Mutating an antibody Fv against a Nocardioides DUF559 domain-containing protein

The target was a DUF559 domain-containing protein from Nocardioides: MLTALVDDLENGTHSVLEHGYPDRVLRPHGLPEPTSQQVVVSESGRQYRDVAHADVDLHVELDGRLHDEAEARDDDADRDLDDLARGLVTPRLRYRQVFTTPCRTASRLAVLFRARGWTGTPHSCGRPGCEDWGSKS

The starting Fv, with heavy chain (HC) and light chain (LC) each numbered sequentially: VH: EVQLVESGGGLVQPKGSLKLSCAASGFKFKHRVMNWVRQAPGKGLEWVARILTEAFDLVTYYADSVKDRFTISRDDSQSMLYLQMNNLKTEDTAMYYCVRDDFKYWGQGTSVTVSS VL: DIQMTQSPASLSASVGETVTITCRASGNIREKLAWFQQKQGKSPQLLVYNAFRLADGVPSRFSGSGSGTQYSLKINSLQPEDFGSYYCQHYYSDLLTFGGGTKLEIK

Modelled complex:
């Protein structure tokens, strides 16, 4: 009974993350749309959403686990974003990075996208606390 | 069709020098962090060095075993990675691999033998 | 530096068996761990990254698991092409470290 309820919550979070990532992190900040998304279930039973940005050869992992060591996993996700210069294999993002701190997430991803040849110009979303990402011309 | 092709290996005496090259193709080389990894005969893998991109100021990192003797560099206009090896020791004898930052693509390696 | 201790150093198994190879890190590496396969005379090939994510084209009989300092690679239903050497590697810090390797031989 409890396990089934937890599974239902995690499936719901995966669906929310599917739209939340582009809607809260990418579009409001002028970042490129993903080329694909799909749910992956590992042999160990972990579920995550694999998001591809093919133009910059980047995969982003959206993790919908709500209750399993949530603070530690969110801290790891923030470390992934802070360590993008180390050539990380796949950034791992969770609910906090997408819904609680989307502007911070967007600013770190913008650095990675541009380092990998993205030529667009990111911008602030206009919400309070979003940094002013001045335009260049 | 990512390809990494190492060259420049050979036989060299102790305290000698050698420069390895890696020609990259099939991807945007200037946007990727690059590595050298080596494997002594009959032994395991050892990471040697890596170099970040120009976007990250071309910062370099080295394994302690080669620090101050080896220099990693890159030429983004020619899509080339280099490893300058100075003051070579017999324990530097290995197959040297060029490796992309995601470790998905490895060259075939170039063999270095340091022997008197 | 974070040290990687890989075990066993060698392992004999028959086709169809299931085997497990382990790596222990000297500090928490936050699932920044990869597994590689190397066949004799060939370059290594990436199998698993981020502890449990299969690289493209890797058969589903391979699986990775673990967290913190303890990680495992499991190979279900061994095939003839699975024999060779296996290495773990962390990429948690700027200095990367491979495990000592496991030679998987046919029994």
């Amino acid at each position: 009974m409890l396990t089934a309820l937890v599974d239902d919550l995690e499936n719901g979070t995966h669906s929310v993350l599917e739209h939340g990532y582009p809607d809260r992190v990418l579009r409001p900040h002028g970042l490129p749309e993903p080329t694909s998304q799909q749910v992956v279930v590992s042999e160990s039973g972990r579920q995550y959403r694999d998001v591809a940005h093919a133009d910059v050869d980047l995969h982003v992992e959206l993790d919908g686990r709500l209750h399993d060591e949530a603070e530690a996993r969110d801290d790891d996700a923030d470390r992934d974003l802070d360590d993008l210069a180390r050539g990380l294999v796949t950034p791992r993002l969770r609910y906090r990075q997408v819904f609680t701190t989307p502007c911070r997430t967007a600013s770190r991803l913008a650095v990675l996208f541009r380092a990998r040849g993205w030529t667009g110009t990111p911008h602030s979303c206009g919400r309070p606390g979003c940094e002013d990402w001045g335009s260049k011309s | 069709e990512v390809q990494l092709v190492e060259s420049g290996g050979g036989l060299v005496q102790p305290k000698g020098s050698l420069k390895l090259s890696c020609a990259a193709s099939g991807f945007k080389f200037k946007h990727r962090v690059m590595n050298w990894v080596r494997q002594a005969p009959g032994k395991g893998l050892e990471w040697v060095a890596r170099i970040l991109t120009e976007a990250f100021d071309l910062v370099t990192y080295y394994a302690d075993s080669v620090k101050d003797r080896f220099t990693i560099s890159r030429d983004d206009s020619q899509s080339m990675l280099y490893l300058q090896m100075n003051n070579l020791k017999t324990e530097d004898t290995a197959m040297y691999y060029c490796v992309r930052d995601d470790f998905k693509y490895w060259g075939q390696g170039t063999s270095v033998t340091v022997s008197s | 530096d974070i040290q990687m201790t890989q075990s066993p150093a060698s392992l004999s198994a028959s086709v169809g068996e299931t085997v497990t190879i382990t790596c222990r890190a000297s500090g928490n590496i936050r699932e920044k761990l990869a597994w590689f396969q190397q066949k004799q005379g060939k370059s290594p090939q990436l199998l698993v990254y981020n502890a449990f994510r299969l690289a493209d084209g890797v058969p589903s009989r391979f699986s990775g698991s673990g967290s913190g300092t303890q990680y495992s690679l499991k190979i279900n239903s061994l095939q003839p092409e699975d024999f060779g050497s296996y290495y773990c590697q962390h990429y948690y810090s700027d200095l990367l470290t491979f495990g000592g390797g496991t030679k998987l031989e046919i029994k």

All structures and binding effects here were computed rather than measured.

LC R53->I, when placed in the starting design, sharply weakened predicted binding. This CDR-L2 arginine had formed a salt bridge with target D50, hydrogen bonded to target H59 and rested against target Y48. Isoleucine is shorter and can make neither polar interaction, which may be why the variant had no reliable binding pose.

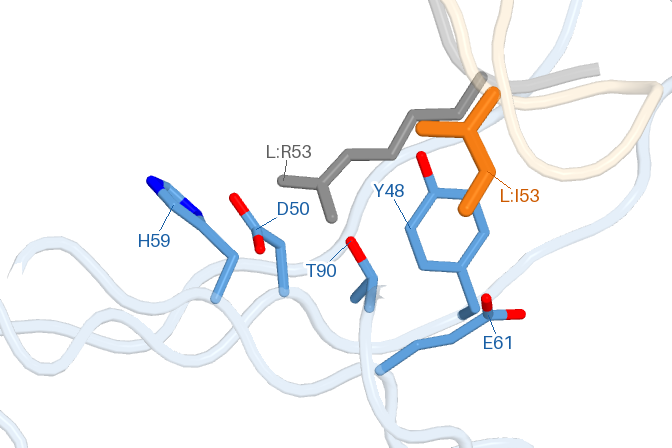
LC R53->I near target Y48, D50 and H59, with the old side chain gray, the new one orange and target residues blue. Each close-up shows one of several predicted models, with close polar atoms joined by dashes; a bond that most other predictions lack is treated as absent in the text.

Per the model, HC R100->W/LC Y49->D greatly lowered affinity relative to the running best, still the starting design. HC R100 in CDR-H3 had paired with target D57, while framework LC Y49 only grazed target T90. No dependable complex emerged. Trading a salt bridge for a bulky neutral ring was a plausible cause, but the mutations were not separated.

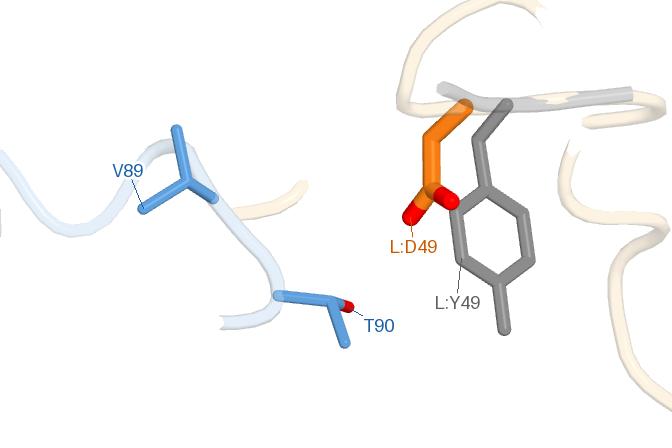
LC Y49->D beside target V89 and T90.

Next modeled was HC R32->K/LC R30->Y/LC Y49->F, and it appeared to impair binding severely. HC R32 in CDR-H1 had formed a salt bridge with target D57, as had LC R30 in CDR-L1 with target D76. Lysine kept the first charge, tyrosine removed the second, and phenylalanine deleted a framework hydroxyl. The lost charge was the obvious suspect, though there was no trustworthy pose to check.

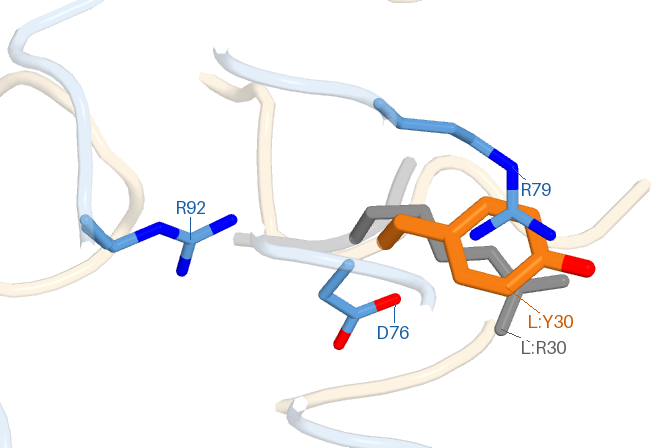
LC R30->Y with target D76, R79 and R92.

For the HC R50->Q/LC E31->Q variant, predicted affinity fell far below the running best. HC R50 in CDR-H2 had hydrogen bonded to the backbone of target R86, and LC E31 in CDR-L1 had made salt bridges with target R46, R73 and R92. Glutamine cannot balance that basic cluster, which may have contributed, but the variant's placement was too uncertain to tell.

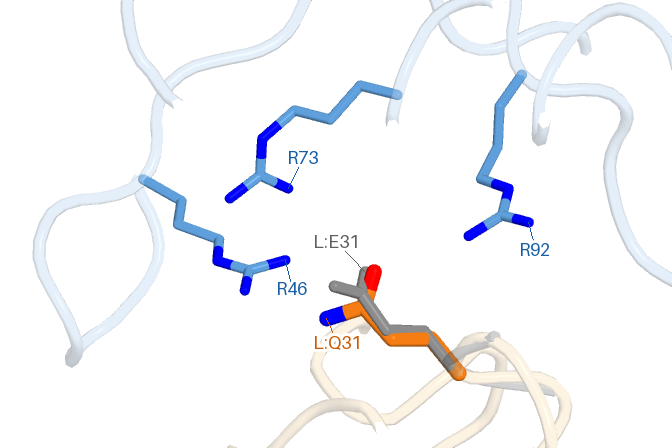
LC E31->Q, laid onto the earlier design's pose, among target R46, R73 and R92.

With LC K32->Q, the running best was predicted to remain the better binder by a wide margin. This CDR-L1 lysine had paired with target D80, despite lying near the like charge of target R92. Neutralizing it alone left no convincing pose, suggesting that the salt bridge was worth much more than any relief from repulsion.

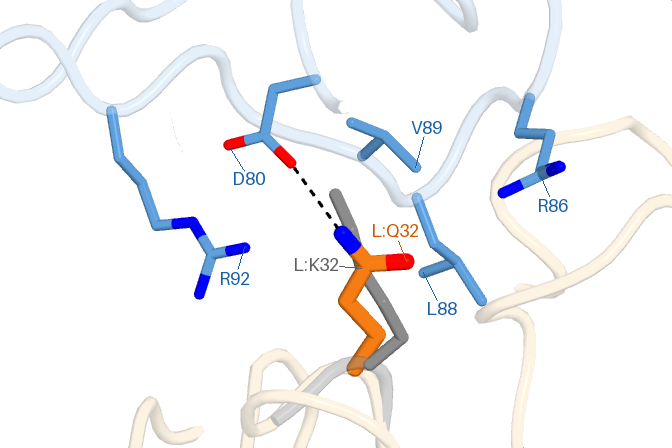
LC K32->Q near target D80, R86 and R92.

What HC F56->K did to computed binding was reduce it heavily. The CDR-H2 phenylalanine had lain against target A85, V111 and A115, a nonpolar patch on the helices. The variant could not be placed with confidence. Lysine likely suited the patch poorly, since it lacks a broad ring and its charge is costly to bury.

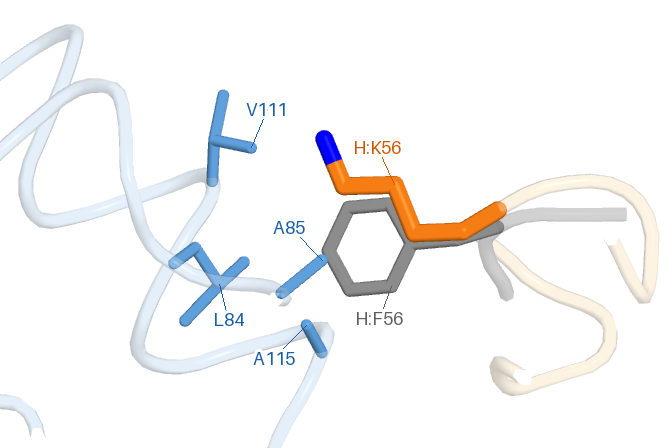
HC F56->K facing target L84, A85, V111 and A115.

LC K32->A/LC Y49->R/LC F52->W, when placed in the running best, shifted predicted binding very unfavorably. Alanine removed the bridge to target D80, arginine added charge near target T90, and tryptophan enlarged a CDR-L2 ring that had leaned on target R46 and Y48. No clear pose resulted. Given the earlier glutamine variant, losing LC K32 might have been enough.

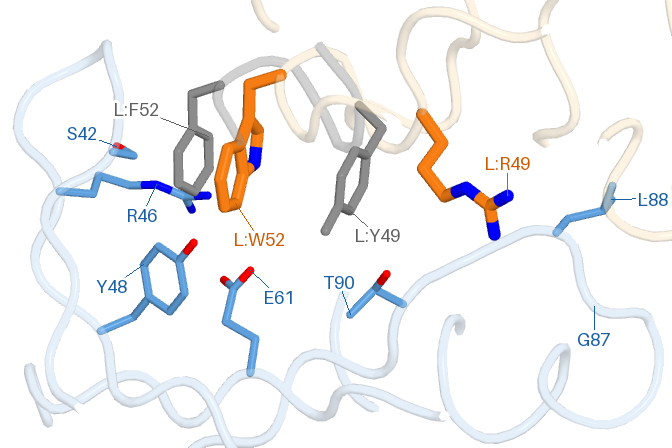
LC F52->W and LC Y49->R with target R46, Y48, E61 and T90.

Per the model, HC V33->A boosted affinity, and the variant became the running best. The CDR-H1 valine had only brushed target A85, and the smaller alanine made no lasting target contact. Elsewhere, HC R50 lost its hydrogen bond and packing with target R86, and LC F52 lost its packing against target R46. These contacts did not explain the gain.

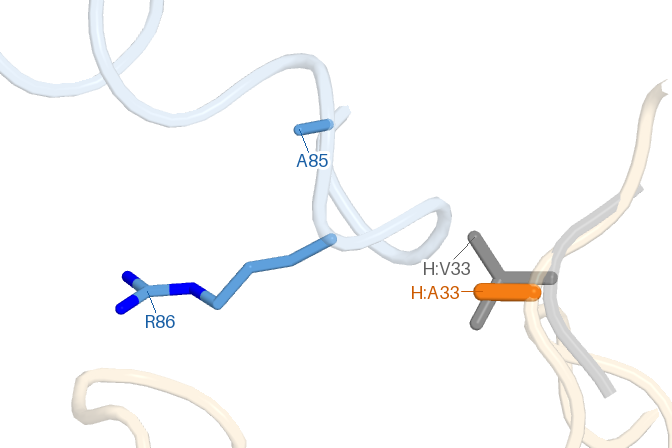
HC V33->A near target A85 and R86.

Modeled on that background, HC A55->L/LC R30->F/LC F52->W appeared to impair binding badly. HC A55 in CDR-H2 had sat against target A115, LC R30 had paired with target D76, and LC F52 had touched target Y48. Crowding from the larger side chains or loss of the salt bridge could have been responsible, and no reliable structure was available to distinguish them.

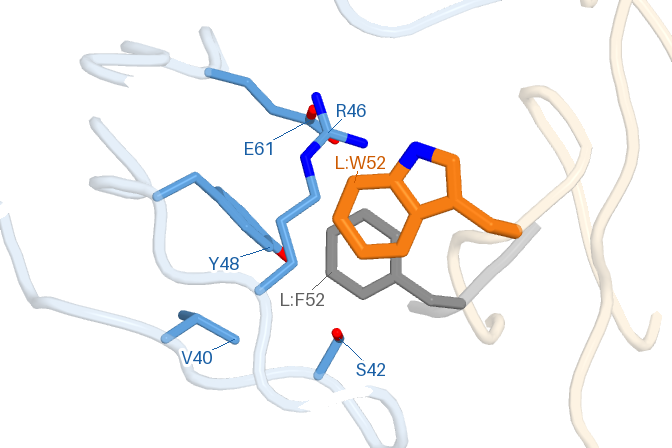
LC F52->W near target S42, R46 and Y48.

For the HC R32->K/LC K32->Y/LC N50->L variant, computed affinity fell steeply relative to the running best. It shortened a partner of target D57, removed the charge facing target D80, and made a CDR-L2 position beside target T90 nonpolar. The binding mode was unresolved. The result fitted a need for positive charge at LC position 32 without isolating it.

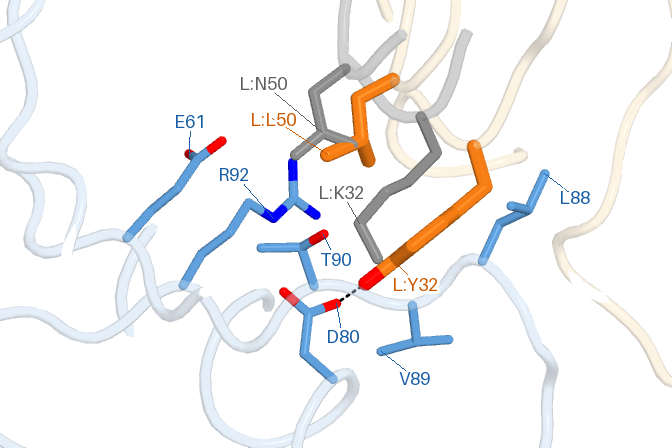
LC K32->Y and LC N50->L with target E61, D80, T90 and R92.

With LC F52->V/LC R53->H, the running best was expected to stay the better binder. Valine gave up the ring's packing against target Y48 and only skimmed target S42 and R46. Histidine packed against and hydrogen bonded to target Y48 and E61, but the bridge to target D50 was gone, and LC E31 now lay near the like charge of target D76. The new contacts apparently fell short of replacing the old.

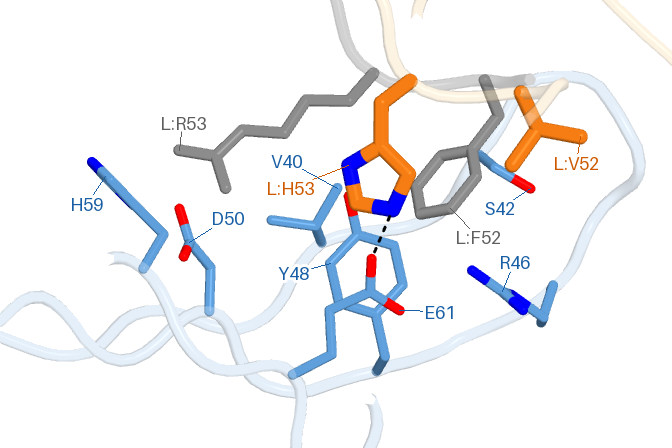
LC R53->H and LC F52->V near target R46, Y48, D50 and E61.

What HC H31->W/HC R32->K/HC L52->W did to predicted binding was reduce it drastically. HC H31 in CDR-H1 had rested on target R116 and hydrogen bonded to its backbone, HC R32 had paired with target D57, and HC L52 in CDR-H2 had lightly touched target A85 and R86. No credible pose was found, perhaps because the tryptophans were too bulky. Every variant carrying HC R32->K fared poorly, but it was never tested alone.

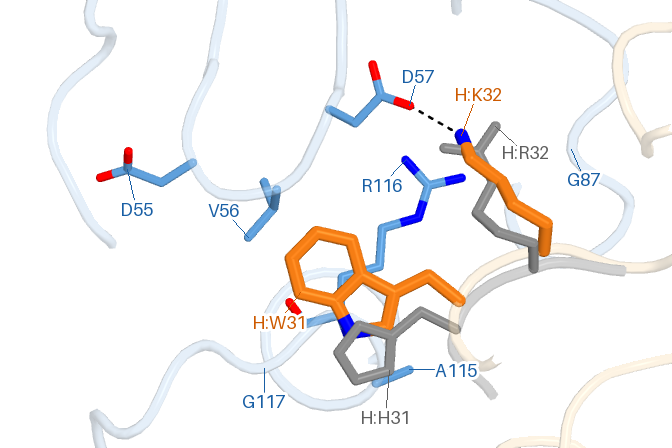
HC H31->W and HC R32->K with target D57, A115, R116 and G117.

HC T53->S/HC D102->N, when placed in the running best, favorably shifted predicted binding, and both mutations were kept. HC D102 in CDR-H3 had sat close to the equally negative target D57. Asparagine kept the shape without the charge, lightly contacting target D57, G87 and L88, and LC F52 regained its packing against target R46. Reduced repulsion was a reasonable explanation, although the CDR-H2 serine, which like the threonine had no steady target contact, could have helped indirectly.

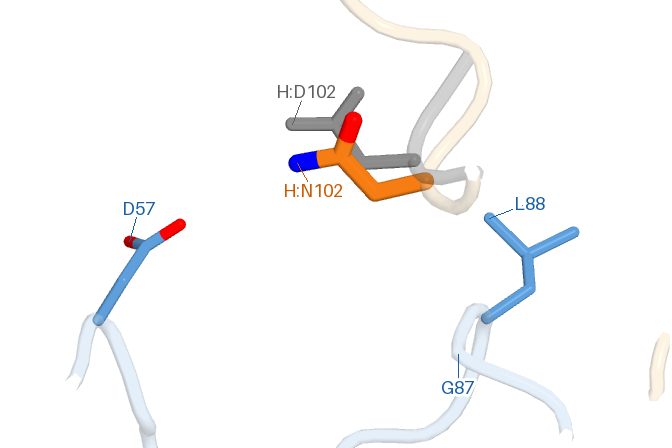
HC D102->N beside target D57, G87 and L88.

Per the model, LC K32->R boosted affinity further, and it was carried forward. Arginine kept the bridge to target D80, added one to target D83, and packed along target R79 while hydrogen bonding to its backbone. Its longer reach and broad charged group seemed to suit these helical aspartates, enough to outweigh the nearby positive charges of target R86 and R92.

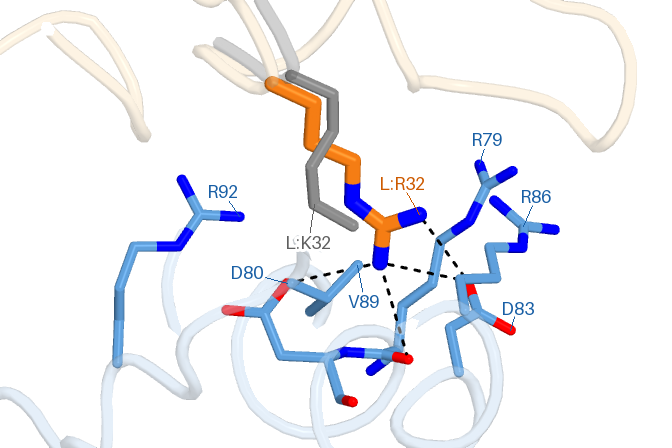
LC K32->R with target R79, D80, D83, R86 and R92.

Next modeled was HC K30->E/HC K104->S/LC S93->D, which appeared to enhance binding and became the running best. In CDR-L3, LC position 93 went from a glancing contact with target R86 to a hydrogen bond through its own backbone. HC R50 recovered its bond to the target R86 backbone, LC R53 hydrogen bonded to target Y48, and LC L96 settled against target L88. The mutated HC positions, in CDR-H1 and CDR-H3, had no persistent target contact before or after. All three mutations made the Fv more negative, which may have suited an arginine-rich surface, but none could be credited alone.

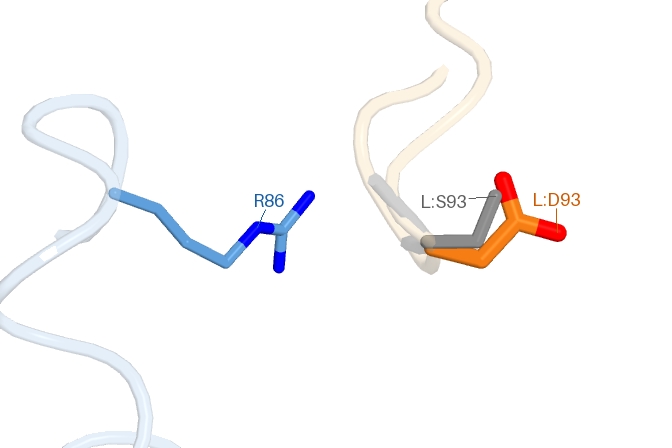
LC S93->D beside target R86.

For the LC N50->H variant, predicted affinity fell relative to the running best, so it was not kept. Asparagine had hydrogen bonded to the backbone of target T90, whereas histidine bonded to target E61 and pressed against target T90 and R92. LC E31 switched its salt bridge from target R46 to R92, LC Y49 lost its packing against target T90, and HC R50 lost its bond to target R86. The larger ring seemed to disturb more than it added.

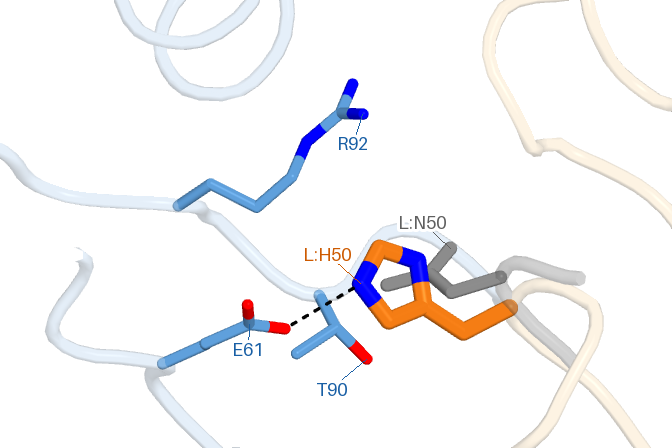
LC N50->H near target E61, T90 and R92.

The best design overall carried HC K30->E/HC V33->A/HC T53->S/HC D102->N/HC K104->S/LC K32->R/LC S93->D. It had a confidently modeled interface and was predicted to bind far better than the start.

Its sequence: VH: EVQLVESGGGLVQPKGSLKLSCAASGFKFEHRAMNWVRQAPGKGLEWVARILSEAFDLVTYYADSVKDRFTISRDDSQSMLYLQMNNLKTEDTAMYYCVRDNFSYWGQGTSVTVSS VL: DIQMTQSPASLSASVGETVTITCRASGNIRERLAWFQQKQGKSPQLLVYNAFRLADGVPSRFSGSGSGTQYSLKINSLQPEDFGSYYCQHYYDDLLTFGGGTKLEIK

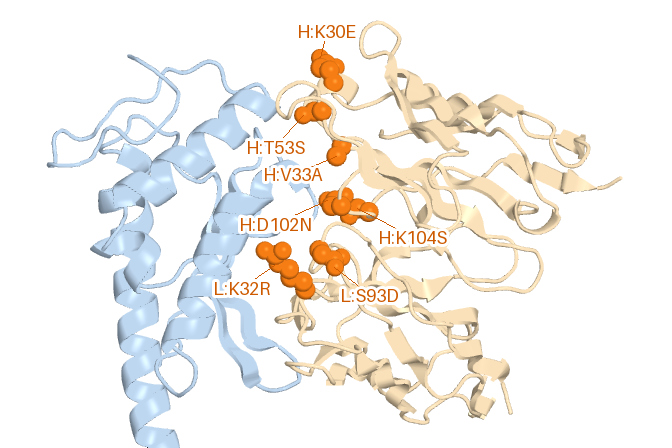
The final complex, with the target pale blue, the binder pale orange and side chains that differ from the start as orange spheres.

Against this target, the predictions favored positive side chains facing its aspartates. The clearest cases were arginine at LC position 32 for target D80 and D83, and LC R53 for target D50. They also favored the aromatic HC F56 on the nonpolar patch around target A85, V111 and A115, and the compact, polar LC N50 at the target T90 backbone. Evidence from combined mutations supported keeping HC R32 and HC R100 at target D57, LC R30 at target D76, LC E31 at target R46 and LC F52 at target Y48, along with neutral HC N102 beside target D57 and an acidic CDR-L3 near target R86. The changes to avoid were removing salt bridge charges, putting a charge on the nonpolar patch and, less certainly, adding bulk where smaller residues already fitted.